User: The target is a DNA-binding MarR family transcriptional regulator from Chelatococcus.

Target sequence: MTCNDTFLSEIFDVARLIRAHADRRAREHGMSRAQWIILLKLDQQPGLSQQELADLIEVEPISIGRLVDRLADRGLVERRRDPKDRRVWRLHLLPAAEPILRTVLAYRKALLETVTEGIPEEALADLSRTLLTIKNNLAADMPRMRRTADEG

Starting binder: SLLEHMLRGSLEDFKNEKDIYSEEVWQSHIALAEKLLAGEGTEADVDEFFDIVARSFRQFFHHFLLN

The two are predicted to dock like this:
Amino acid sequence: MTCNDTFLSEIFDVARLIRAHADRRAREHGMSRAQWIILLKLDQQPGLSQQELADLIEVEPISIGRLVDRLADRGLVERRRDPKDRRVWRLHLLPAAEPILRTVLAYRKALLETVTEGIPEEALADLSRTLLTIKNNLAADMPRMRRTADEG
Amino acid sequence: SLLEHMLRGSLEDFKNEKDIYSEEVWQSHIALAEKLLAGEGTEADVDEFFDIVARSFRQFFHHFLLN
């Protein structure tokens, strides 16, 4: 394949730019991508401790406090003491977070439309099949590492 | 090169990750990318760079896009 070296660069670039697009959009709303993820997680699992949240989203414990402080300052999250352990703070969304969650979910839906603009449906189907073939080739060659990461 | 291309893009992205790391760790990520861009560093430094990038992609796709 005469262009195989460039497709690796393009795969990396697409993945990176999609993330950068989300980072930029979050900043336009005065937030970070990490703060958007926190709101999503607390919507799914109200009452997580700061430590549990940090572990779940893979953020350092010292950083989770700063992120939550910023959300609390905006009236989006509040800390409540755990009734069984006064040293533990449990995190809860406030009603003001609901419009922001709707914005995040609407953005996720719109992102696909932005990324695929101008691409015929047949071309997207062909791309998906090609990417699936590449994934299957790699998975068949890496059984020892892939299986341990995916088994839960 | 492909590595230089990846390093330049990732260095810009690392600046947006300041709030998920301690100051010390965040600065070490920046320094690692700059070291590798300068043509300095070991294979272990390259492996560490890709571990950081992979973790960041997993956080984004797992917790933002697919959740």

All structures and outcomes here are computed predictions, with no lab measurement behind them.

Assume S56Y is introduced into the binder. Is binding predicted to drop?

Advisor: No, it's predicted to stay level. In the binder's third helix, S56 hydrogen-bonds to target R19, whereas tyrosine rests against that arginine. Binder E17 also moves its salt bridge from target R19 to R33. These exchanges may roughly cancel, and the starting design remains the running best.

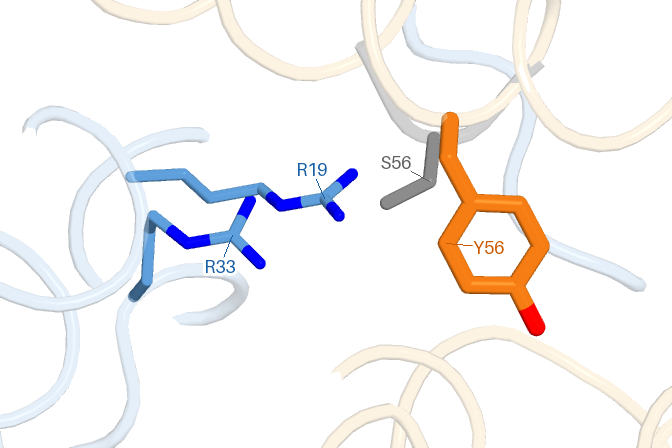
Binder edit S56Y near target R19 and R33, with the old side chain gray, the new one orange and target residues blue. These views use one predicted model apiece and draw its polar contacts as dashes; the discussion ignores those that don't recur across predictions.

User: Is the interaction likely to be reinforced by D13E?

Advisor: No, it's predicted to be left as is. Binder D13, in the first helix, forms salt bridges with target R16 and R19. The longer glutamate keeps the R19 bridge and still touches R16, but approaches the like-charged target D23. Either acid seems acceptable here, and the edit is not kept.

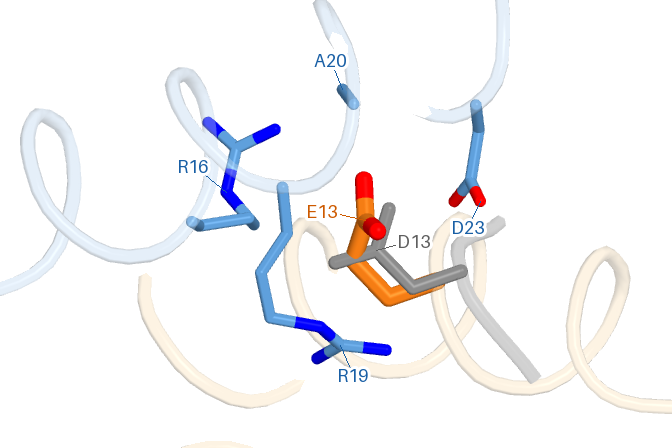
Binder edit D13E with target R16, R19, A20 and D23.

User: If F57A were made, would binding suffer?

Advisor: No, it's predicted to hold steady. Binder F57, in the third helix, lies against target F12, A15, R16 and R19, while alanine only grazes R19. Binder N16 gains a contact with target D23, but the contacts don't really explain why losing the ring costs so little. F57 stays.

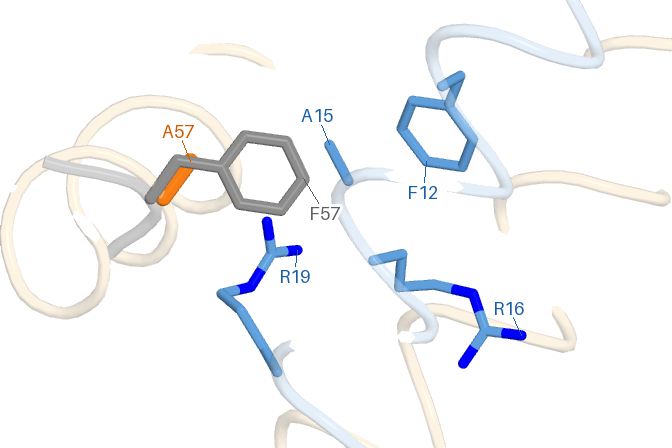
Binder edit F57A with target F12, A15, R16 and R19.

User: Could G9W boost the binder's grip on the target?

Advisor: No, binding is expected to stay level. Binder G9, in the first helix, makes a backbone hydrogen bond to target R16. Tryptophan replaces that with packing against target F12 and R16. There appears to be room for the ring but no net benefit, so the running best is unchanged.

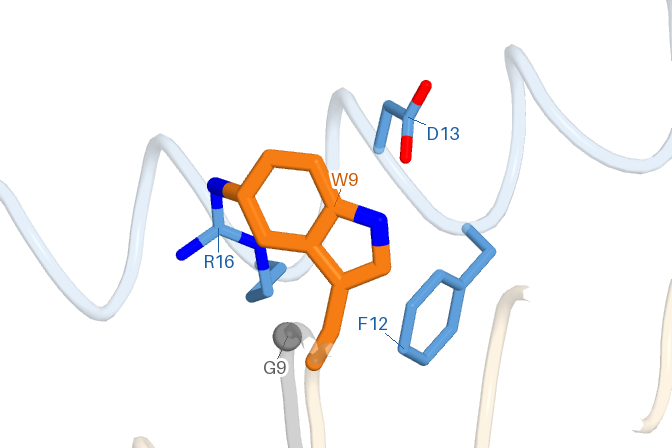
Binder edit G9W with target F12, D13 and R16.

User: Would a design with S56D and H63M outcompete the running best?

Advisor: Plausibly not; they look evenly matched in the predictions. Binder D56 touches target R19 without serine's hydrogen bond. Further along the third helix, H63 gives up hydrogen bonds to target K41 and the L56 backbone, and methionine settles against target W36, I37 and Y107. The whole binder shifts too, so neither edit can be judged alone. Neither is carried forward.

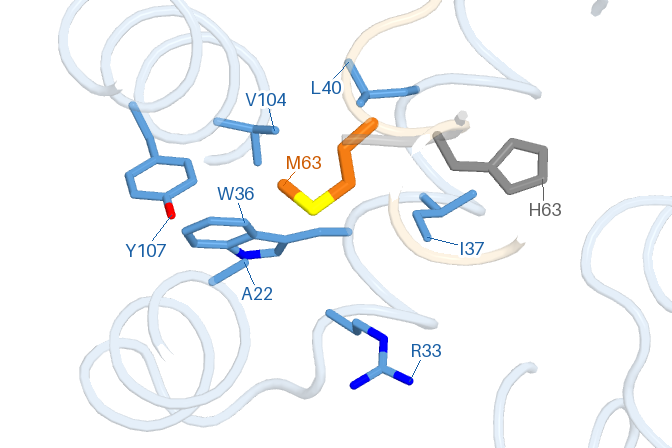
Binder edit H63M, with the old binder laid onto the new pose, among target A22, R33, W36, I37, L40, V104 and Y107.

User: Assume N67E is introduced. Is binding predicted to drop?

Advisor: No, it's predicted to stay about the same. N67, the binder's last residue, hydrogen-bonds to target Q44 and, through its backbone, to R108. Glutamate forms a salt bridge with R108 instead. One polar attachment seems about as good as the other, and N67 stays.

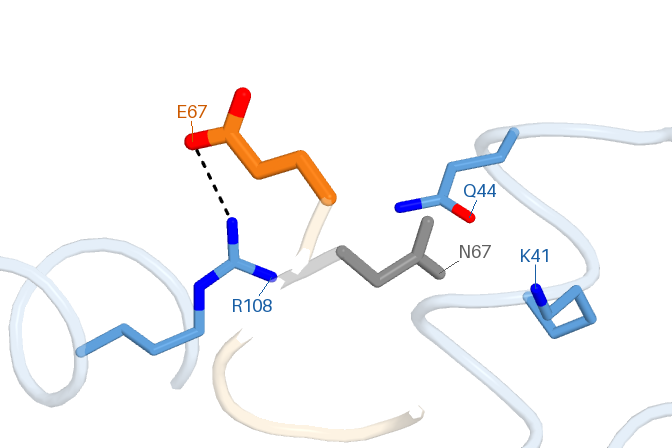
Binder edit N67E with target K41, Q44 and R108.

User: Is the interaction likely to be reinforced by L3F?

Advisor: Yes, it's predicted to be reinforced. Neither leucine nor phenylalanine at this spot in the binder's first helix keeps in contact with the target, so the contacts don't explain the gain. An effect on the binder's own fold is possible. The L3F design becomes the running best.

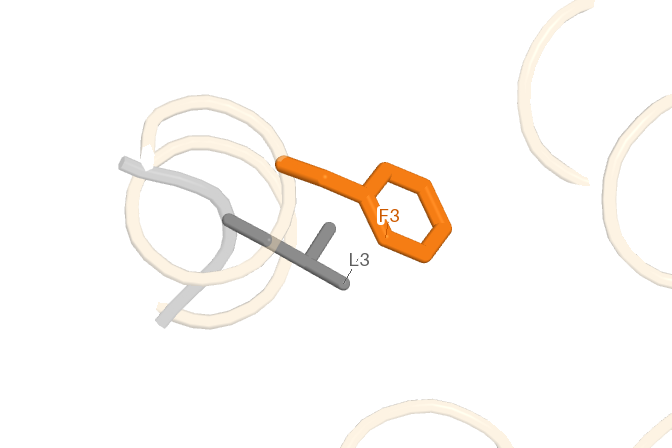
Binder edit L3F, with no target residue close enough to draw.

User: If A54E and L65F were made together, would binding suffer?

Advisor: No, it's predicted to improve. Both lie in the binder's third helix, where position 54 has no lasting target contact before or after. L65 only brushes target I18, R108 and L111, whereas phenylalanine sits firmly against all three, and binder F61 also reaches target I18. Better filling of this largely hydrophobic patch is a plausible cause, though the edits aren't tested separately. Both join the running best.

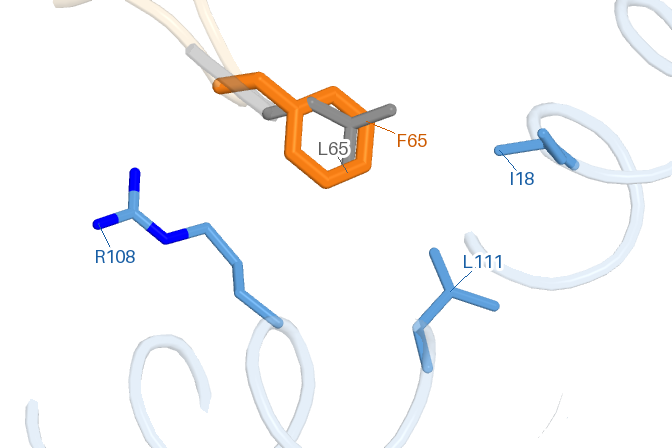
Binder edit L65F with target I18, R108 and L111.

User: Could Q59Y boost binding?

Advisor: No, it's predicted to reduce binding. Binder Q59, in the third helix, hydrogen-bonds to the backbone of target I57. Tyrosine lies against target I37, I57 and V59 but loses that bond, and binder Y21 loses its contact with target E60. A well-placed polar group may be worth more here than extra hydrophobic surface. Q59 stays.

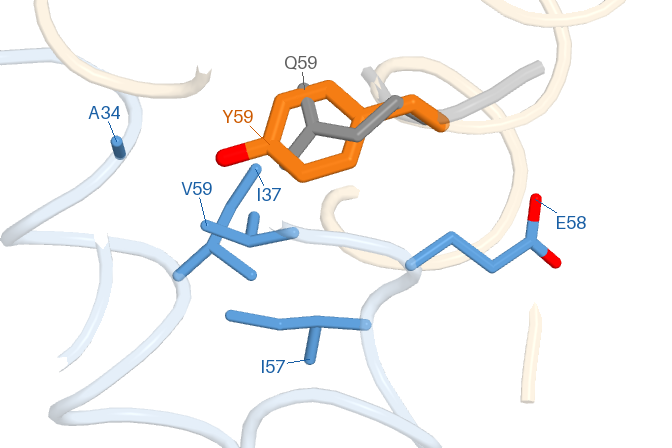
Binder edit Q59Y with target A34, I37, I57, E58 and V59.

User: Would the G9A design outcompete the running best?

Advisor: No, it's predicted to lose. Alanine trades glycine's backbone hydrogen bond to target R16 for contact with target F12 and R16. Binder I20 and S56 also lose backbone bonds, to target S63 and R19. Tryptophan makes the same local trade without a penalty in the starting design, so neither crowding nor the lost R16 bond is a sufficient explanation. G9 stays.

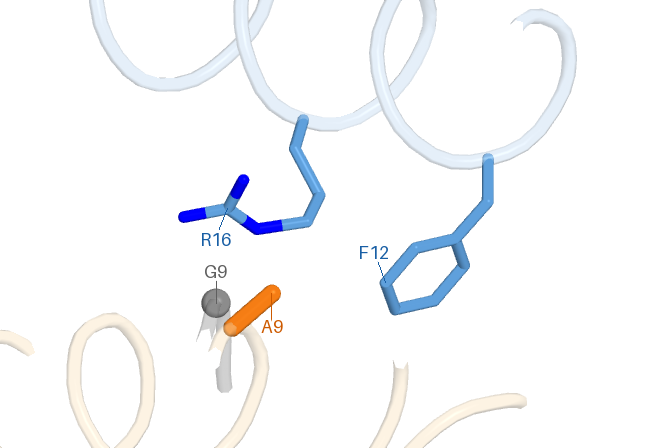
Binder edit G9A with target F12 and R16.

User: Assume Y21Q and R58I are both introduced. Is binding predicted to drop?

Advisor: No, it's predicted to stay level. In the binder's first loop, Y21 leans on target E60 and makes backbone hydrogen bonds to S63 and R66; glutamine keeps only the R66 bond. In the third helix, isoleucine cannot maintain R58's salt bridge with target E58. New hydrogen bonds from binder N16 to target R27 may compensate. Neither edit is kept.

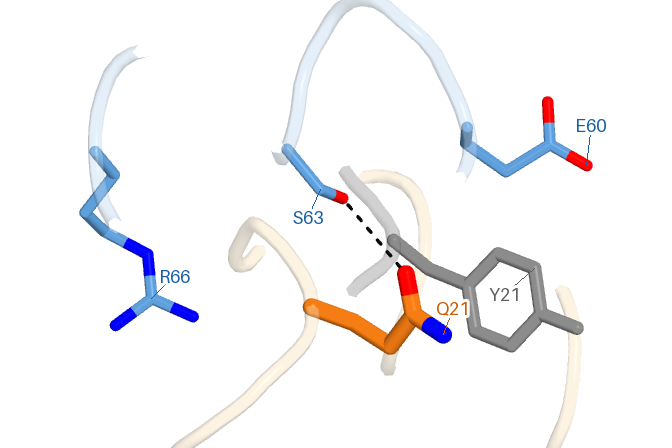
Binder edit Y21Q with target E60, S63 and R66.

User: Is the interaction likely to be reinforced by S56L?

Advisor: No, it's expected to be unchanged. Leucine loses serine's hydrogen bonds to target R19 and hardly reaches that residue, while binder E17 again switches from target R19 to R33. Together with the tyrosine and aspartate designs, this suggests that serine's bonding is dispensable. The running best stands.

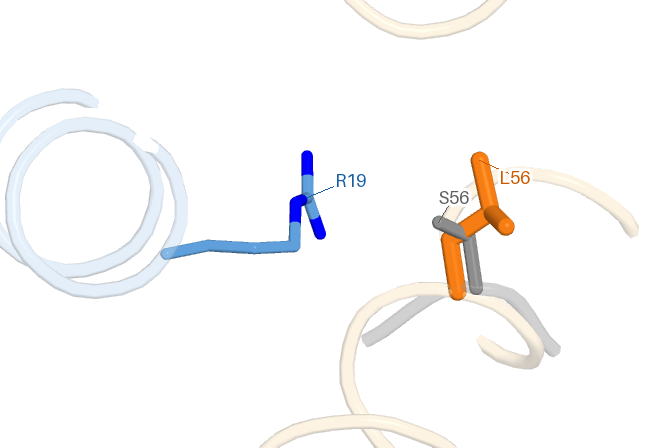
Binder edit S56L with target R19.

User: If L66S were made, would binding suffer?

Advisor: No, binding is expected to improve. L66, in the binder's tail, has no consistent contact with the target. Serine hydrogen-bonds to target K41, and its backbone bonds to Q44 and R108. Binder E17 also gains a salt bridge with target R33. A small polar residue probably helps the tail settle against these polar side chains. L66S enters the running best.

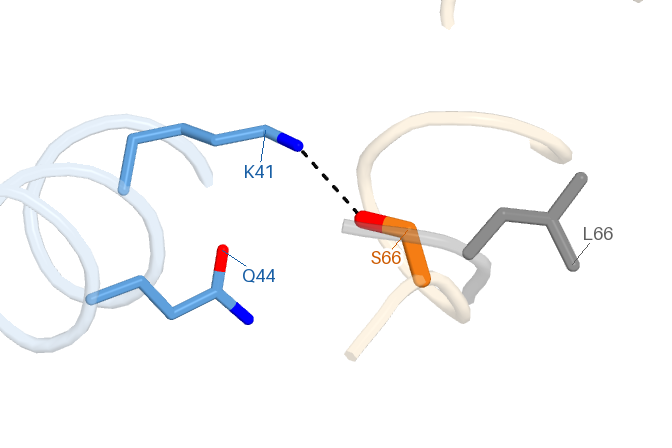
Binder edit L66S with target K41 and Q44.

User: Could M6D boost binding?

Advisor: No, it's predicted to reduce binding sharply. Binder M6, in the first helix, rests on target F12. Aspartate still touches that ring but brings a negative charge close to target D13. The contact between binder L2 and target L8 disappears, as does the bond from binder G9 to target R16. Repulsion and a poor match to the aromatic surface probably loosen this helix. M6 stays.

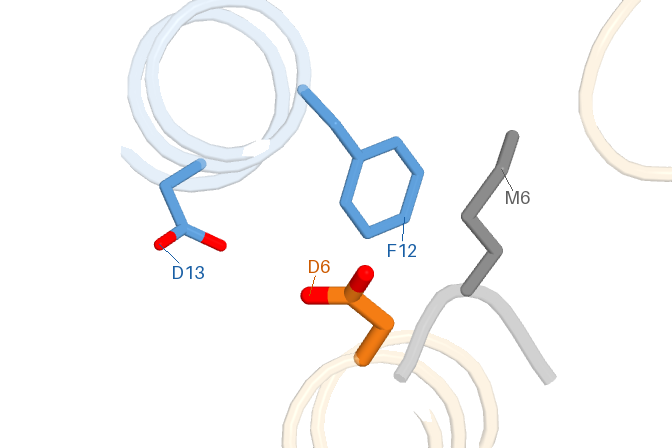
Binder edit M6D with target F12 and D13.

User: Would the W26R design outcompete the running best?

Advisor: Yes, it's predicted to come out ahead. Position 26, in the binder's second helix, makes no sustained target contact with either side chain. Elsewhere, binder E12 and D19 gain salt bridges with target R16 and R70, and the backbone of binder K18 bonds to target R66. The benefit therefore looks indirect, perhaps from a change in how the first helix and loop sit. This design is the new running best.

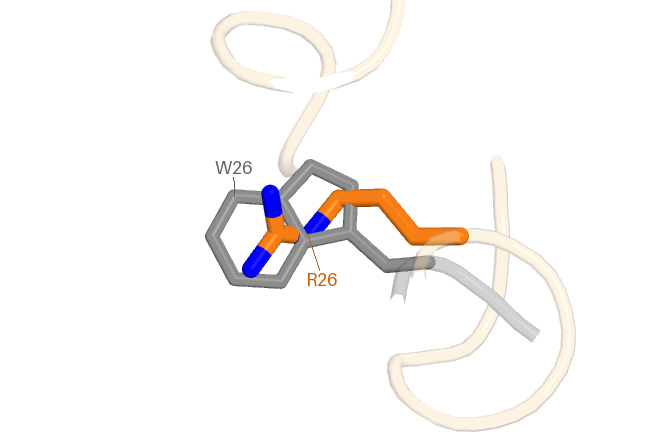
Binder edit W26R, with no target residue near enough to draw.

User: Assume S10A and F60Y are both introduced. Is binding predicted to drop?

Advisor: Yes, it's predicted to drop steeply. In the binder's first helix, position 10 only skims target F12 and R16 either way. In the third, Y60 contacts target I18, R19, A22 and R33 just as F60 does, but binder F65 loses touch with target I18. The added hydroxyl may fit poorly in this partly hydrophobic site, although lost serine could also matter and the edits aren't separated. Both are dropped.

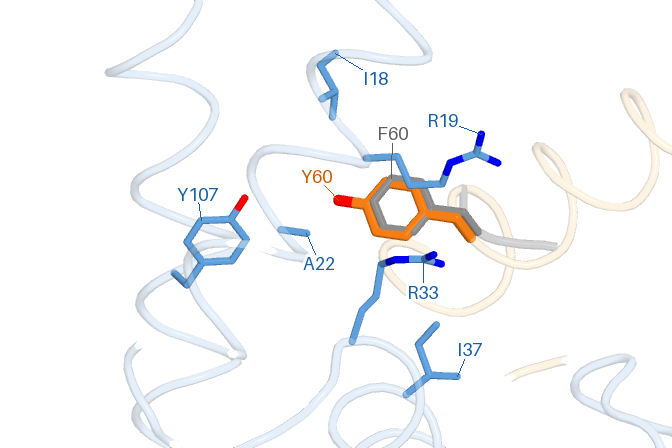
Binder edit F60Y with target I18, R19, A22, R33, I37 and Y107.

User: Is the interaction likely to be reinforced by F61V?

Advisor: No, it's predicted to be badly undermined. Binder F61, in the third helix, covers target A15 and I18, while valine has no stable target contact. The shorter side chain probably leaves that hydrophobic patch unfilled, and its branching also suits a helix less well. F61 stays.

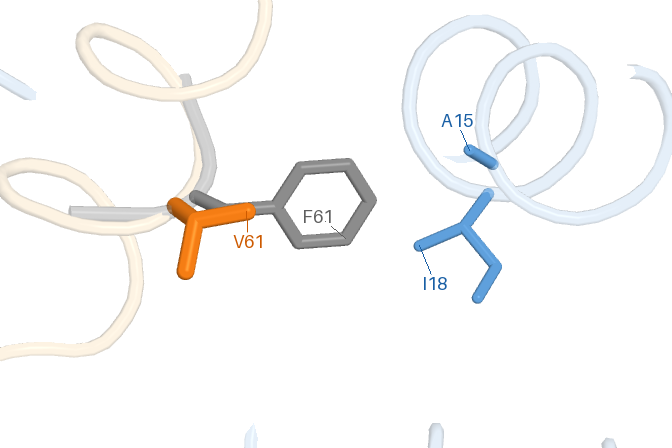
Binder edit F61V with target A15 and I18.

User: Which design is best overall, and what does this target want from a binder?

Advisor: The best combines L3F, W26R, A54E, L65F and L66S. It is predicted to bind far better than the starting design, with a confidently modelled interface.

Final binder: SLFEHMLRGSLEDFKNEKDIYSEEVRQSHIALAEKLLAGEGTEADVDEFFDIVERSFRQFFHHFFSN

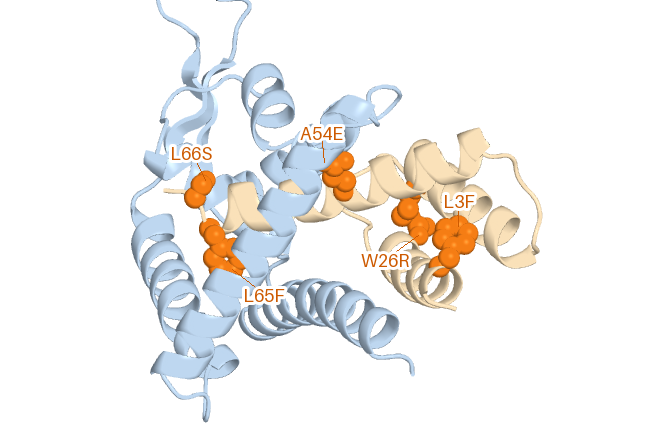
The whole final complex, with the target pale blue, the binder pale orange and the side chains that differ from the start as orange spheres.

The predictions favor a cluster of large nonpolar rings on the binder's third helix. Binder F61 covers target A15 and I18, F60 sits by I18 and A22, and F65 meets I18 and L111. Binder F64 lies among target W36, I37, L40, V104 and Y107, though no edit tests it. In the first helix, a nonpolar residue such as M6 suits target F12.

Around that core, they favor polar partners: binder Q59 for the backbone of target I57, and a small polar residue at 66 near target Q44 and R108. Acidic binder residues at 12, 13, 17 and 19 pair with target R16, R19, R33 and R70. Binder positions 56, 57 and 67 tolerate the replacements tried, while F3 and R26 appear to help without touching the target.

The predictions argue against shrinking binder F61 to valine, placing an acid at 6, or using tyrosine at 59 or alanine at 9. They also disfavor combining S10A with F60Y.